Researcher: The target is a Streptomyces protein containing an HNH endonuclease signature motif, and the binder is a 68-residue minibinder.

Target sequence: MTRGRKEPPLHRLLDKTAFDTDTGCWQWTASRTPGGYGSVRMPGIANNAHRALYSLMVGPLPPNLHLDHLCRNRLCVNPDHLEPVSQAENNRRAGAARTHCKYGHEYTPDNTYRRKGRGRECRECLRTRSRERYRATRATTEVRSP

Starting binder: MSKKKMEEVLKEMLDNPKEVIDSVGKFTEENLDELEEMVKSGEVKMSEEDALDALANIRVLFKALAKR

This is the structural model for those sequences.
């Protein structure tokens, strides 16, 4: 009979977690931080539910690493939906989203021009080059008498 | 599920809980009862405290997985 024992930390976290079979997410059902993350009081482990559960189920998480929610659900504590990343990697992932051209313009359908055999081009960049050519032409040619 | 496999799950529950989620999801109520008896009888090669903690974790995980 296990009655009368203090529940281990992992048990306490899982007891506040609901499994969502549609998404595979493990939804935290208790206290939340203002930032929308699960909140816990587990000294020596973590103050966020997803960090605490990851630390207990997978292994210790160095304090300088972030856990990126691959599912984009901040209340998810499923370790399979969490990836430890450095700040540099987190920054690189944001820049490598590949939804933007090298000058930062988004590849929306309206901003995407496709040429056979050339792949994707950014229409905003094409417009910018056209404006620059126009200005350069004006700058290099003096106004002539009609 | 065999007693050998259930003992492996019990031992791994403290060290690598993520690795045994699928196995716990395959447990029956009878498997949990048998595992509890293995712990109470001292049949498993674990400290009593560790075995009881692992069992508590397995029970809550089984309950959560059975709902889904």
């Amino acid at each position: 009979m296990t009655r009368g024992r203090k529940e281990p930390p992992l048990h306490r976290l899982l007891d506040k977690t609901a499994f969502d079979t549609d998404t595979g997410c493990w939804q935290w059902t208790a206290s939340r931080t203002p930032g929308g993350y699960g909140s816990v009081r587990m000294p020596g482990i973590a103050n966020n539910a997803h960090r605490a559960l990851y630390s207990l189920m997978v292994g210790p998480l160095p304090p300088n690493l972030h856990l990126d929610h691959l599912c984009r659900n901040r209340l998810c504590v499923n370790p399979d939906h969490l990836e430890p990343v450095s700040q540099a990697e987190n920054n690189r992932r944001a820049g490598a989203a590949r939804t933007h051209c090298k000058y930062g313009h988004e590849y929306t359908p309206d901003n995407t021009y496709r040429r056979k055999g050339r792949g994707r081009e950014c229409r905003e960049c094409l417009r910018t080059r056209s404006r620059e050519r126009y200005r350069a032409t004006r700058a290099t040619t003096e106004v002539r008498s009609p | 599920m065999s007693k050998k496999k259930m003992e492996e799950v019990l031992k791994e529950m403290l060290d690598n809980p993520k690795e045994v989620i699928d196995s716990v999801g395959k447990f029956t109520e009878e498997n949990l009862d048998e595992l509890e008896e293995m712990v109470k009888s001292g049949e498993v090669k674990m400290s009593e405290e560790d075995a009881l903690d692992a069992l508590a974790n397995i029970r809550v995980l089984f309950k959560a997985l059975a709902k889904r």

What does the site look like?

Modeller: It combines hydrophobic target residues, including Leu10, Leu14, Phe19, Trp26 and Met57, with the charged Arg5, Asp15 and Asp80. The binder meets it mainly through its second and fourth helices. All structures and outcomes here are computed, and none is a laboratory measurement.

Researcher: What does A56E do to the starting design, our initial reference?

Modeller: Predicted binding is greatly reduced. Binder Ala56, in the fourth helix, rests against target Pro8, and with glutamate the binder has no reliable placement. A long, charged side chain probably fits poorly where a methyl group sat.

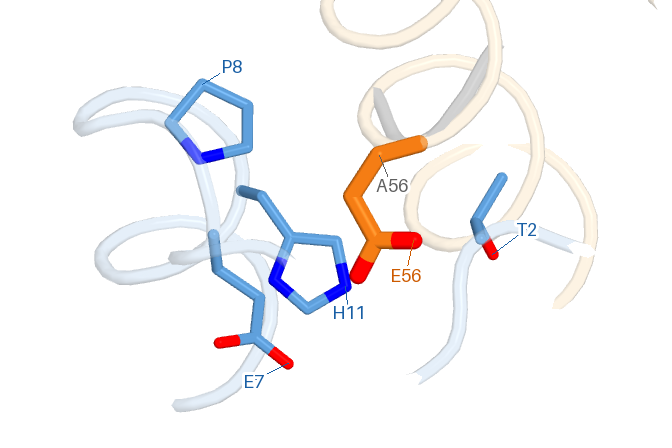
A56E overlaid on the earlier pose, with the old side chain gray, the new one orange and target residues, including Pro8 and His11, blue. Only one of the repeated predictions is pictured each time, with dashes for its possible hydrogen bonds; the description keeps to bonds found in a majority of the models.

Researcher: What about L52W with N57L?

Modeller: The predicted effect is negative. In the reference, binder Leu52 lies against target Arg5, while Asn57 touches target Leu10 and hydrogen-bonds to the backbone of His11. The variant's pose is uncertain. Leucine cannot make that hydrogen bond, though the bulky tryptophan could also be responsible.

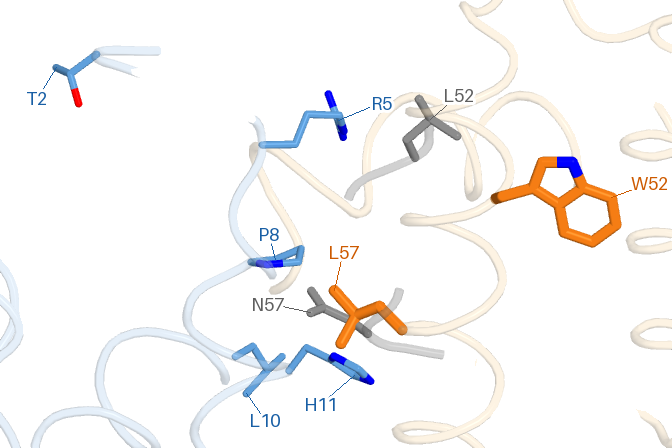
L52W and N57L near target Arg5, Leu10 and His11.

Researcher: And A56E together with V60I?

Modeller: Predicted affinity decreases sharply. Binder Val60 normally nestles against target His11, Leu14 and Asp15, but no dependable pose emerges here. A56E alone already causes a large loss, so this says little about isoleucine.

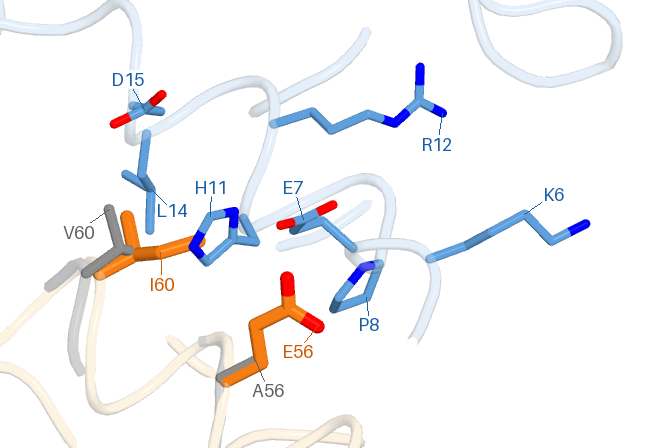
A56E and V60I on the earlier pose, near target Pro8, His11, Leu14 and Asp15.

Researcher: How does N16W with I21T fare?

Modeller: The modelled interaction gets much weaker, with no clear docking position. Binder Asn16, in a loop, only grazes target Met57, whereas Ile21, in the second helix, sits against target Trp26 and Met57. The smaller, polar threonine may cover those greasy side chains poorly, but the added tryptophan cannot be ruled out.

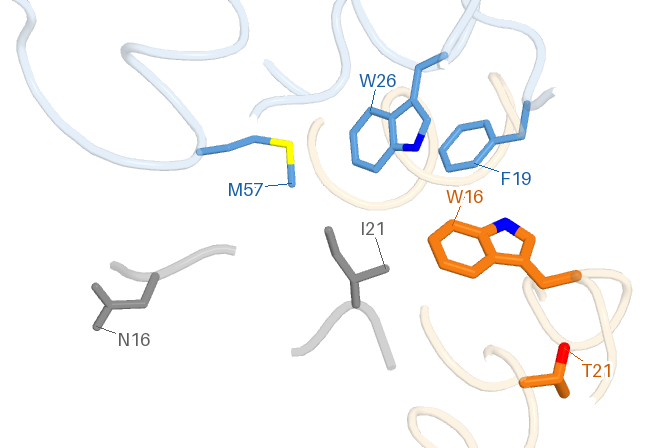
N16W and I21T on the earlier pose, near target Phe19, Trp26 and Met57.

Researcher: What happens with I21L?

Modeller: Predicted binding is improved, and this variant becomes the reference. Leucine meets the same target residues, Trp26 and Met57, and keeps the position hydrophobic. The contacts alone do not explain the gain.

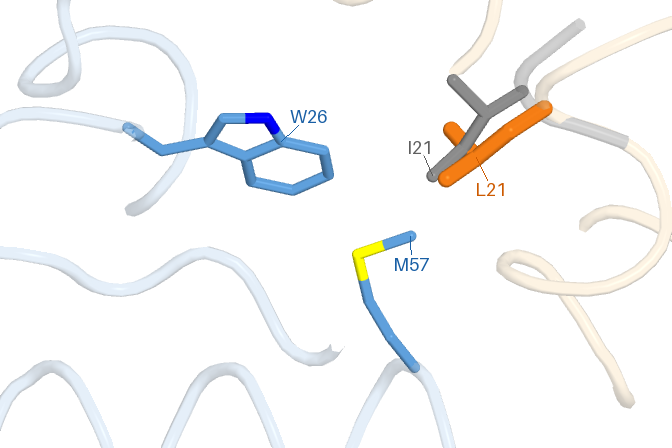
I21L beside target Trp26 and Met57.

Researcher: And adding K45E and A64L?

Modeller: Predicted affinity increases greatly, so both mutations carry forward. Binder Ala64, in the fourth helix, reaches only target Phe19, while leucine spreads across Thr17, Ala18, Phe19 and Trp26. Binder Leu61 also meets Trp26, although Leu65 leaves Phe19 and Arg68 leaves target Thr21. Loop position 45 has no lasting target contact either way. Fuller coverage of the aromatic patch is the likely explanation, though the mutations are not separated.

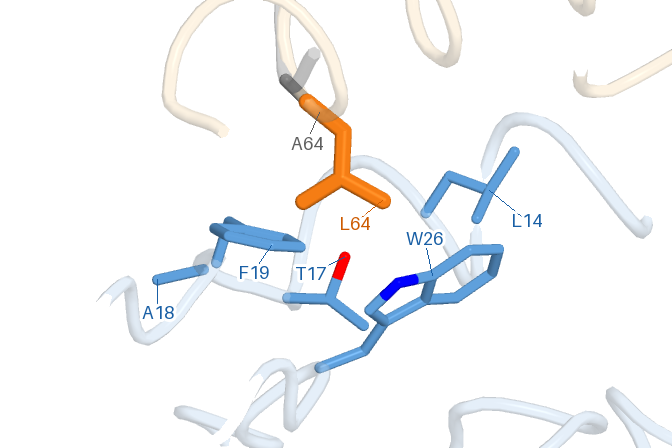
A64L among target Leu14, Thr17, Ala18, Phe19 and Trp26.

Researcher: What about L52Y with L64A?

Modeller: The predicted effect is strongly negative. Binder Leu52 now just brushes target Arg5, and tyrosine finds no stable partner. Alanine at 64 retains only target Phe19, which binder Arg68 no longer touches. This fits a need for leucine's reach, although the tyrosine may contribute.

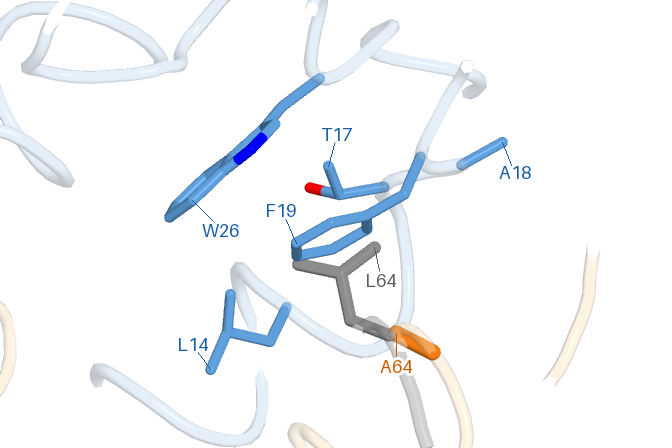
L64A facing target Thr17, Ala18, Phe19 and Trp26.

Researcher: And L64P alone?

Modeller: Predicted binding is reduced by a wide margin. Proline keeps target Phe19 but gives up Thr17, Ala18 and Trp26, and it may also distort the helix. Binder Val60 loses target Asp15, and Arg68 trades Phe19 for a salt bridge with target Asp80, which does not make up the loss.

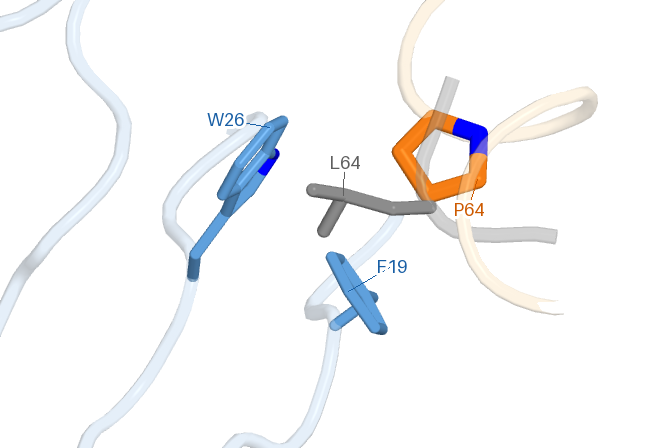
L64P near target Phe19 and Trp26, with the old binder overlaid on the new pose.

Researcher: What do D53Y and N57Y do together?

Modeller: The modelled interaction gets far weaker, and the pose becomes unreliable. Binder Asp53 ordinarily forms a salt bridge with target Arg5 and touches Pro8, while Asn57 bonds to the His11 backbone. Large rings in place of these short polar groups probably disrupt that pairing, but their separate effects are unknown.

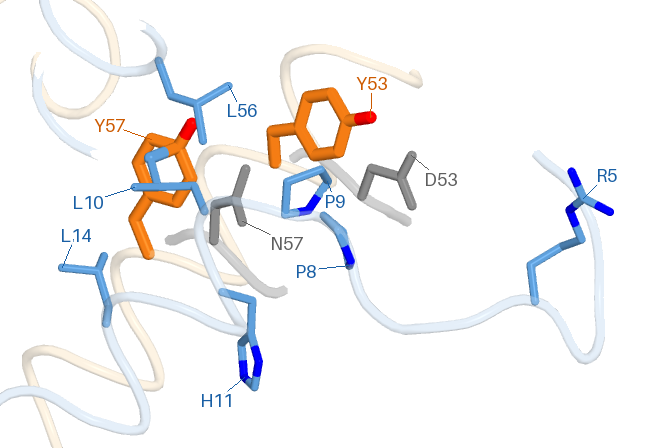
D53Y and N57Y near target Arg5, Pro8, Leu10 and His11.

Researcher: How about K3R with L21I?

Modeller: The predicted effect is positive, making this the reference. Binder position 3, in the first helix, has no persistent target contact with either residue. Leu21 by now touches only target Trp26, and isoleucine reaches Met57 as well. Binder Asn57 gains target Pro8, while Leu61 loses Trp26. Since this undoes an earlier gain, the preference at 21 may depend on the surrounding sequence, or Arg3 may help indirectly.

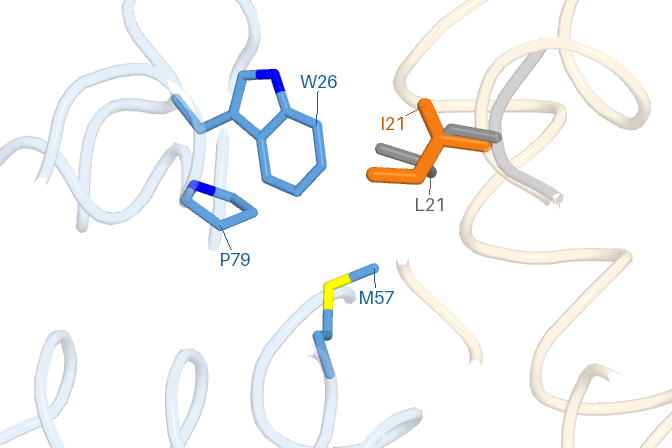
L21I near target Trp26, Met57 and Pro79.

Researcher: What about D53V and A56F?

Modeller: Predicted affinity decreases steeply, and the binder has no convincing placement. Valine cannot keep binder Asp53's salt bridge to target Arg5. Phenylalanine may also crowd target Pro8 and His11, where Ala56 fits closely. Either could account for the loss.

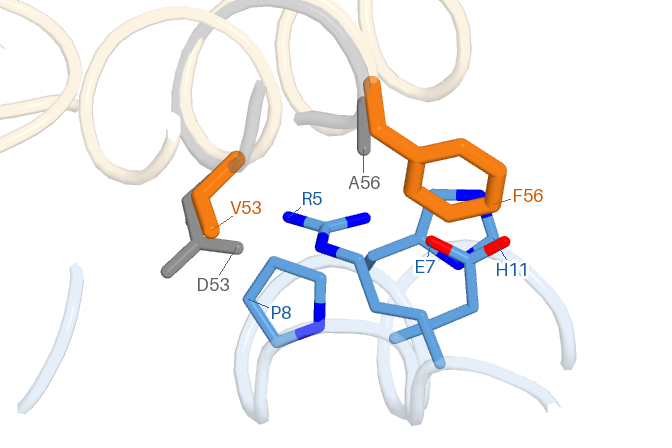
D53V and A56F on the earlier pose, near target Arg5, Pro8 and His11.

Researcher: And V60E?

Modeller: Predicted binding is essentially unchanged, so the reference keeps valine. Glutamate still lies against target His11, Leu14 and Asp15, despite bringing a like charge near Asp15, and binder Asn57 loses target Pro8. Perhaps its methylene groups supply enough contact while the charged tip stays solvated.

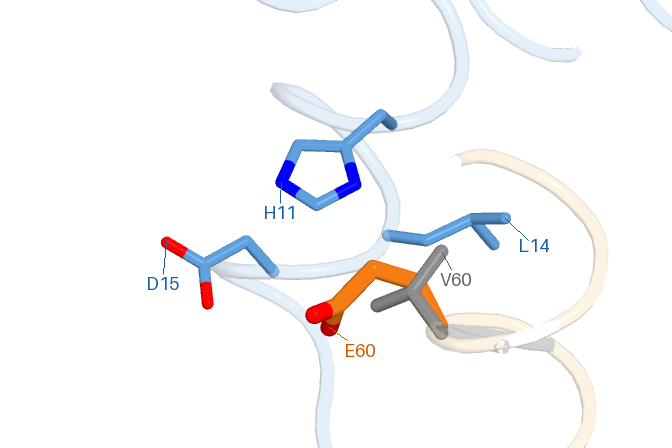
V60E beside target His11, Leu14 and Asp15.

Researcher: What does N57D with R68F give?

Modeller: A large negative predicted effect. Aspartate keeps target Leu10 and the hydrogen bond to the His11 backbone but loses Pro8. Binder Arg68, at the chain's end, lies against target Phe19, whereas phenylalanine holds no consistent contact, and binder Leu65 meets Phe19 instead. The salt bridge from binder Asp53 to target Arg5 also disappears. Keeping the hydrogen bond is apparently not enough, though neither mutation can be singled out.

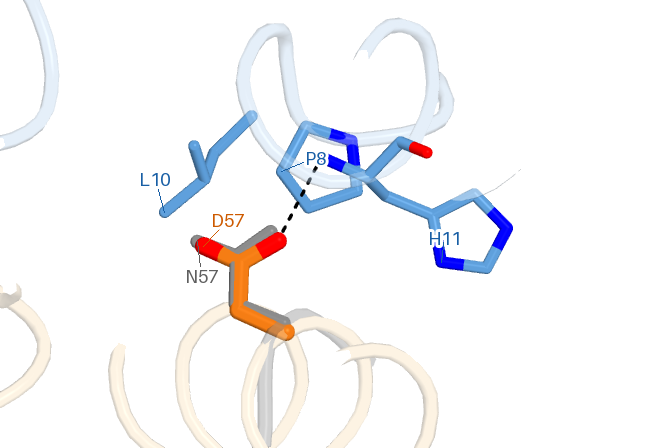
N57D near target Pro8, Leu10 and His11.

Researcher: And V60Y?

Modeller: The modelled interaction gets considerably weaker. Tyrosine touches target His11, Leu14 and Asp15, as valine does, but binder Ala56 loses target Pro8. Given that glutamate is tolerated, the likely problem is the rigid ring's bulk shifting the helix.

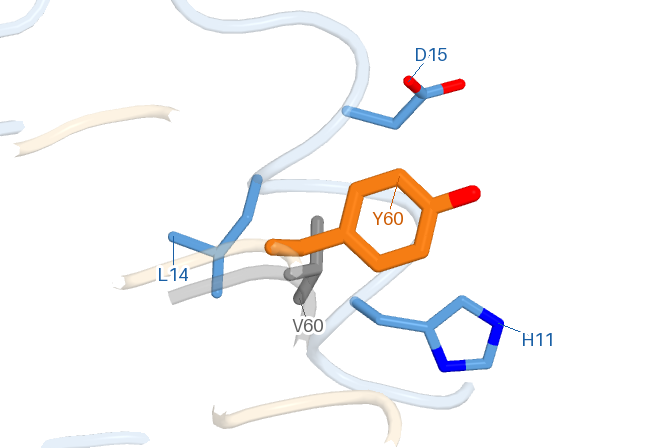
V60Y beside target His11, Leu14 and Asp15.

Researcher: How does L61F with L64E fare?

Modeller: Predicted binding is heavily reduced. Binder Leu61 touches target Leu14, and phenylalanine adds Phe19, Trp26 and Met57, while binder Asn57 gains side contact with target His11. Glutamate at 64, however, keeps only Phe19. Binder Lys18 also loses its backbone hydrogen bond to target Met57 and its contacts with Val58 and Pro79. The charge may suit the aromatic patch poorly, or the new ring may displace the second helix.

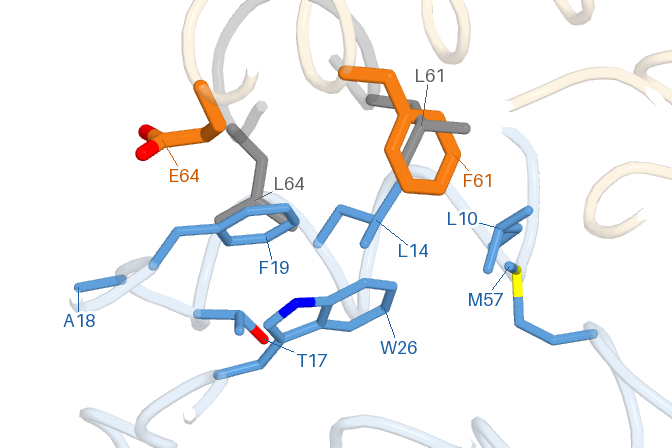
L61F and L64E near target Leu14, Phe19, Trp26 and Met57.

Researcher: What about V60Q with L64K?

Modeller: Predicted affinity decreases markedly. Glutamine keeps valine's neighbours and adds a hydrogen bond to target Asp15. Lysine bonds to the target's Thr17 backbone and touches Phe19, but abandons Ala18 and Trp26. Binder Leu61 and Leu65 move onto Phe19 as Arg68 leaves it. The new hydrogen bonds seem a poor exchange for leucine's hydrophobic coverage, although glutamine's share is unresolved.

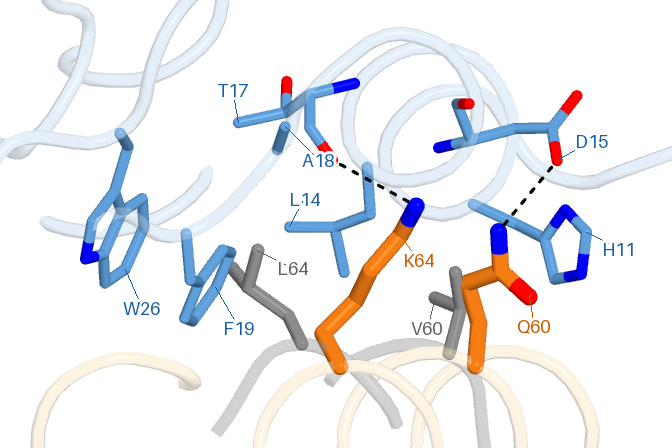
V60Q and L64K near target Asp15, Thr17, Phe19 and Trp26.

Researcher: And P17A with K67S?

Modeller: The predicted effect is negative and large, with no trustworthy pose. Binder Pro17, in the second helix, sits against target Leu10 and Met57, while Lys67 only skims target Phe19 and Thr21. Losing proline's contact and rigidity is the more plausible cause, but it is not isolated.

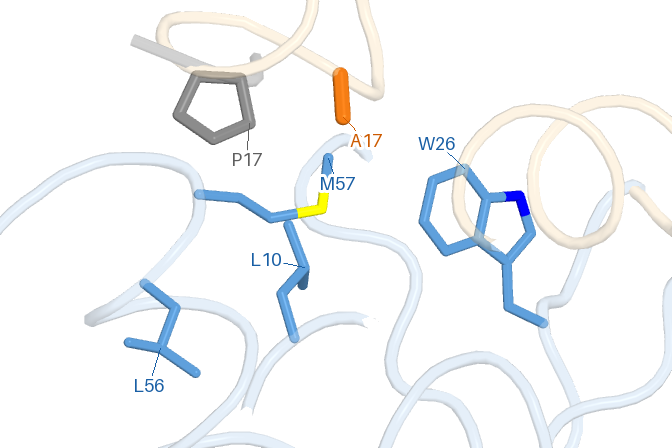
P17A on the earlier pose, near target Leu10, Trp26 and Met57.

Researcher: What do L65Y and K67V do?

Modeller: The modelled interaction gets weaker. Binder Leu65 hardly reaches target Trp26, whereas tyrosine contacts Phe19 and Trp26 and hydrogen-bonds to the latter. Valine at 67 settles against Phe19, and binder Lys63 gains a salt bridge to target Asp15. Elsewhere, binder Pro17, Lys18 and Asn57 lose target Leu10, Pro79 and Pro8, respectively. The local gains may come at the cost of the wider fit.

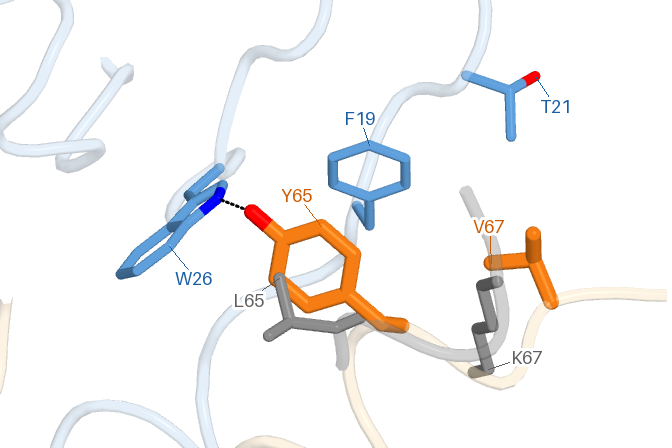
L65Y and K67V near target Phe19, Thr21 and Trp26.

Researcher: Which design comes out best overall?

Modeller: The one carrying K3R, K45E and A64L, with Ile21 restored. Its predicted binding is greatly improved over the start, and its interface is modelled with confidence.

Final binder: MSRKKMEEVLKEMLDNPKEVIDSVGKFTEENLDELEEMVKSGEVEMSEEDALDALANIRVLFKLLAKR

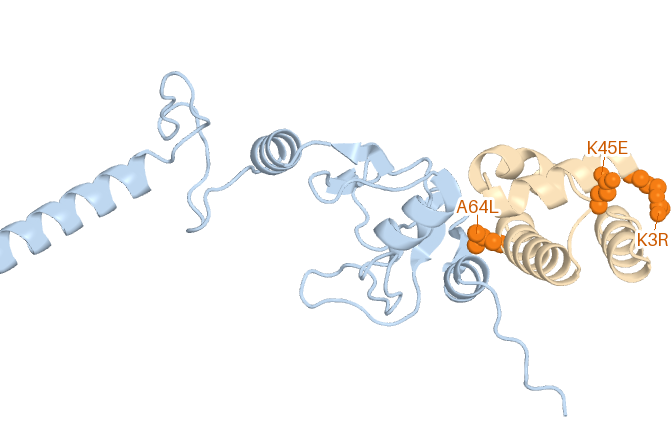
The final complex, with the target pale blue, the binder pale orange and side chains that differ from the start as orange spheres.

Researcher: So what does this target want from a binder?

Modeller: The predictions favor leucine at binder position 64, covering target Thr17, Ala18, Phe19 and Trp26. Variants with alanine, proline or a charge there fare much worse. Along the same helix, they favor a small Ala56 against target Pro8 and His11, and a moderately sized residue at 60, where valine or glutamate serves but tyrosine does not. The best design also keeps Asp53 paired with target Arg5, Asn57 bonded to the His11 backbone, Leu61 against Leu14 and Arg68 against Phe19, although these are only changed in combinations.

On the binder's second helix, the predictions favor keeping Pro17 against target Leu10 and Met57, and isoleucine or leucine at 21 against Trp26. Binder Lys18, never mutated, supplies a backbone bond to target Met57 and a salt bridge to Asp80. Above all, they argue against adding aromatic bulk along the fourth helix, or gaining new contacts at the expense of the existing fit.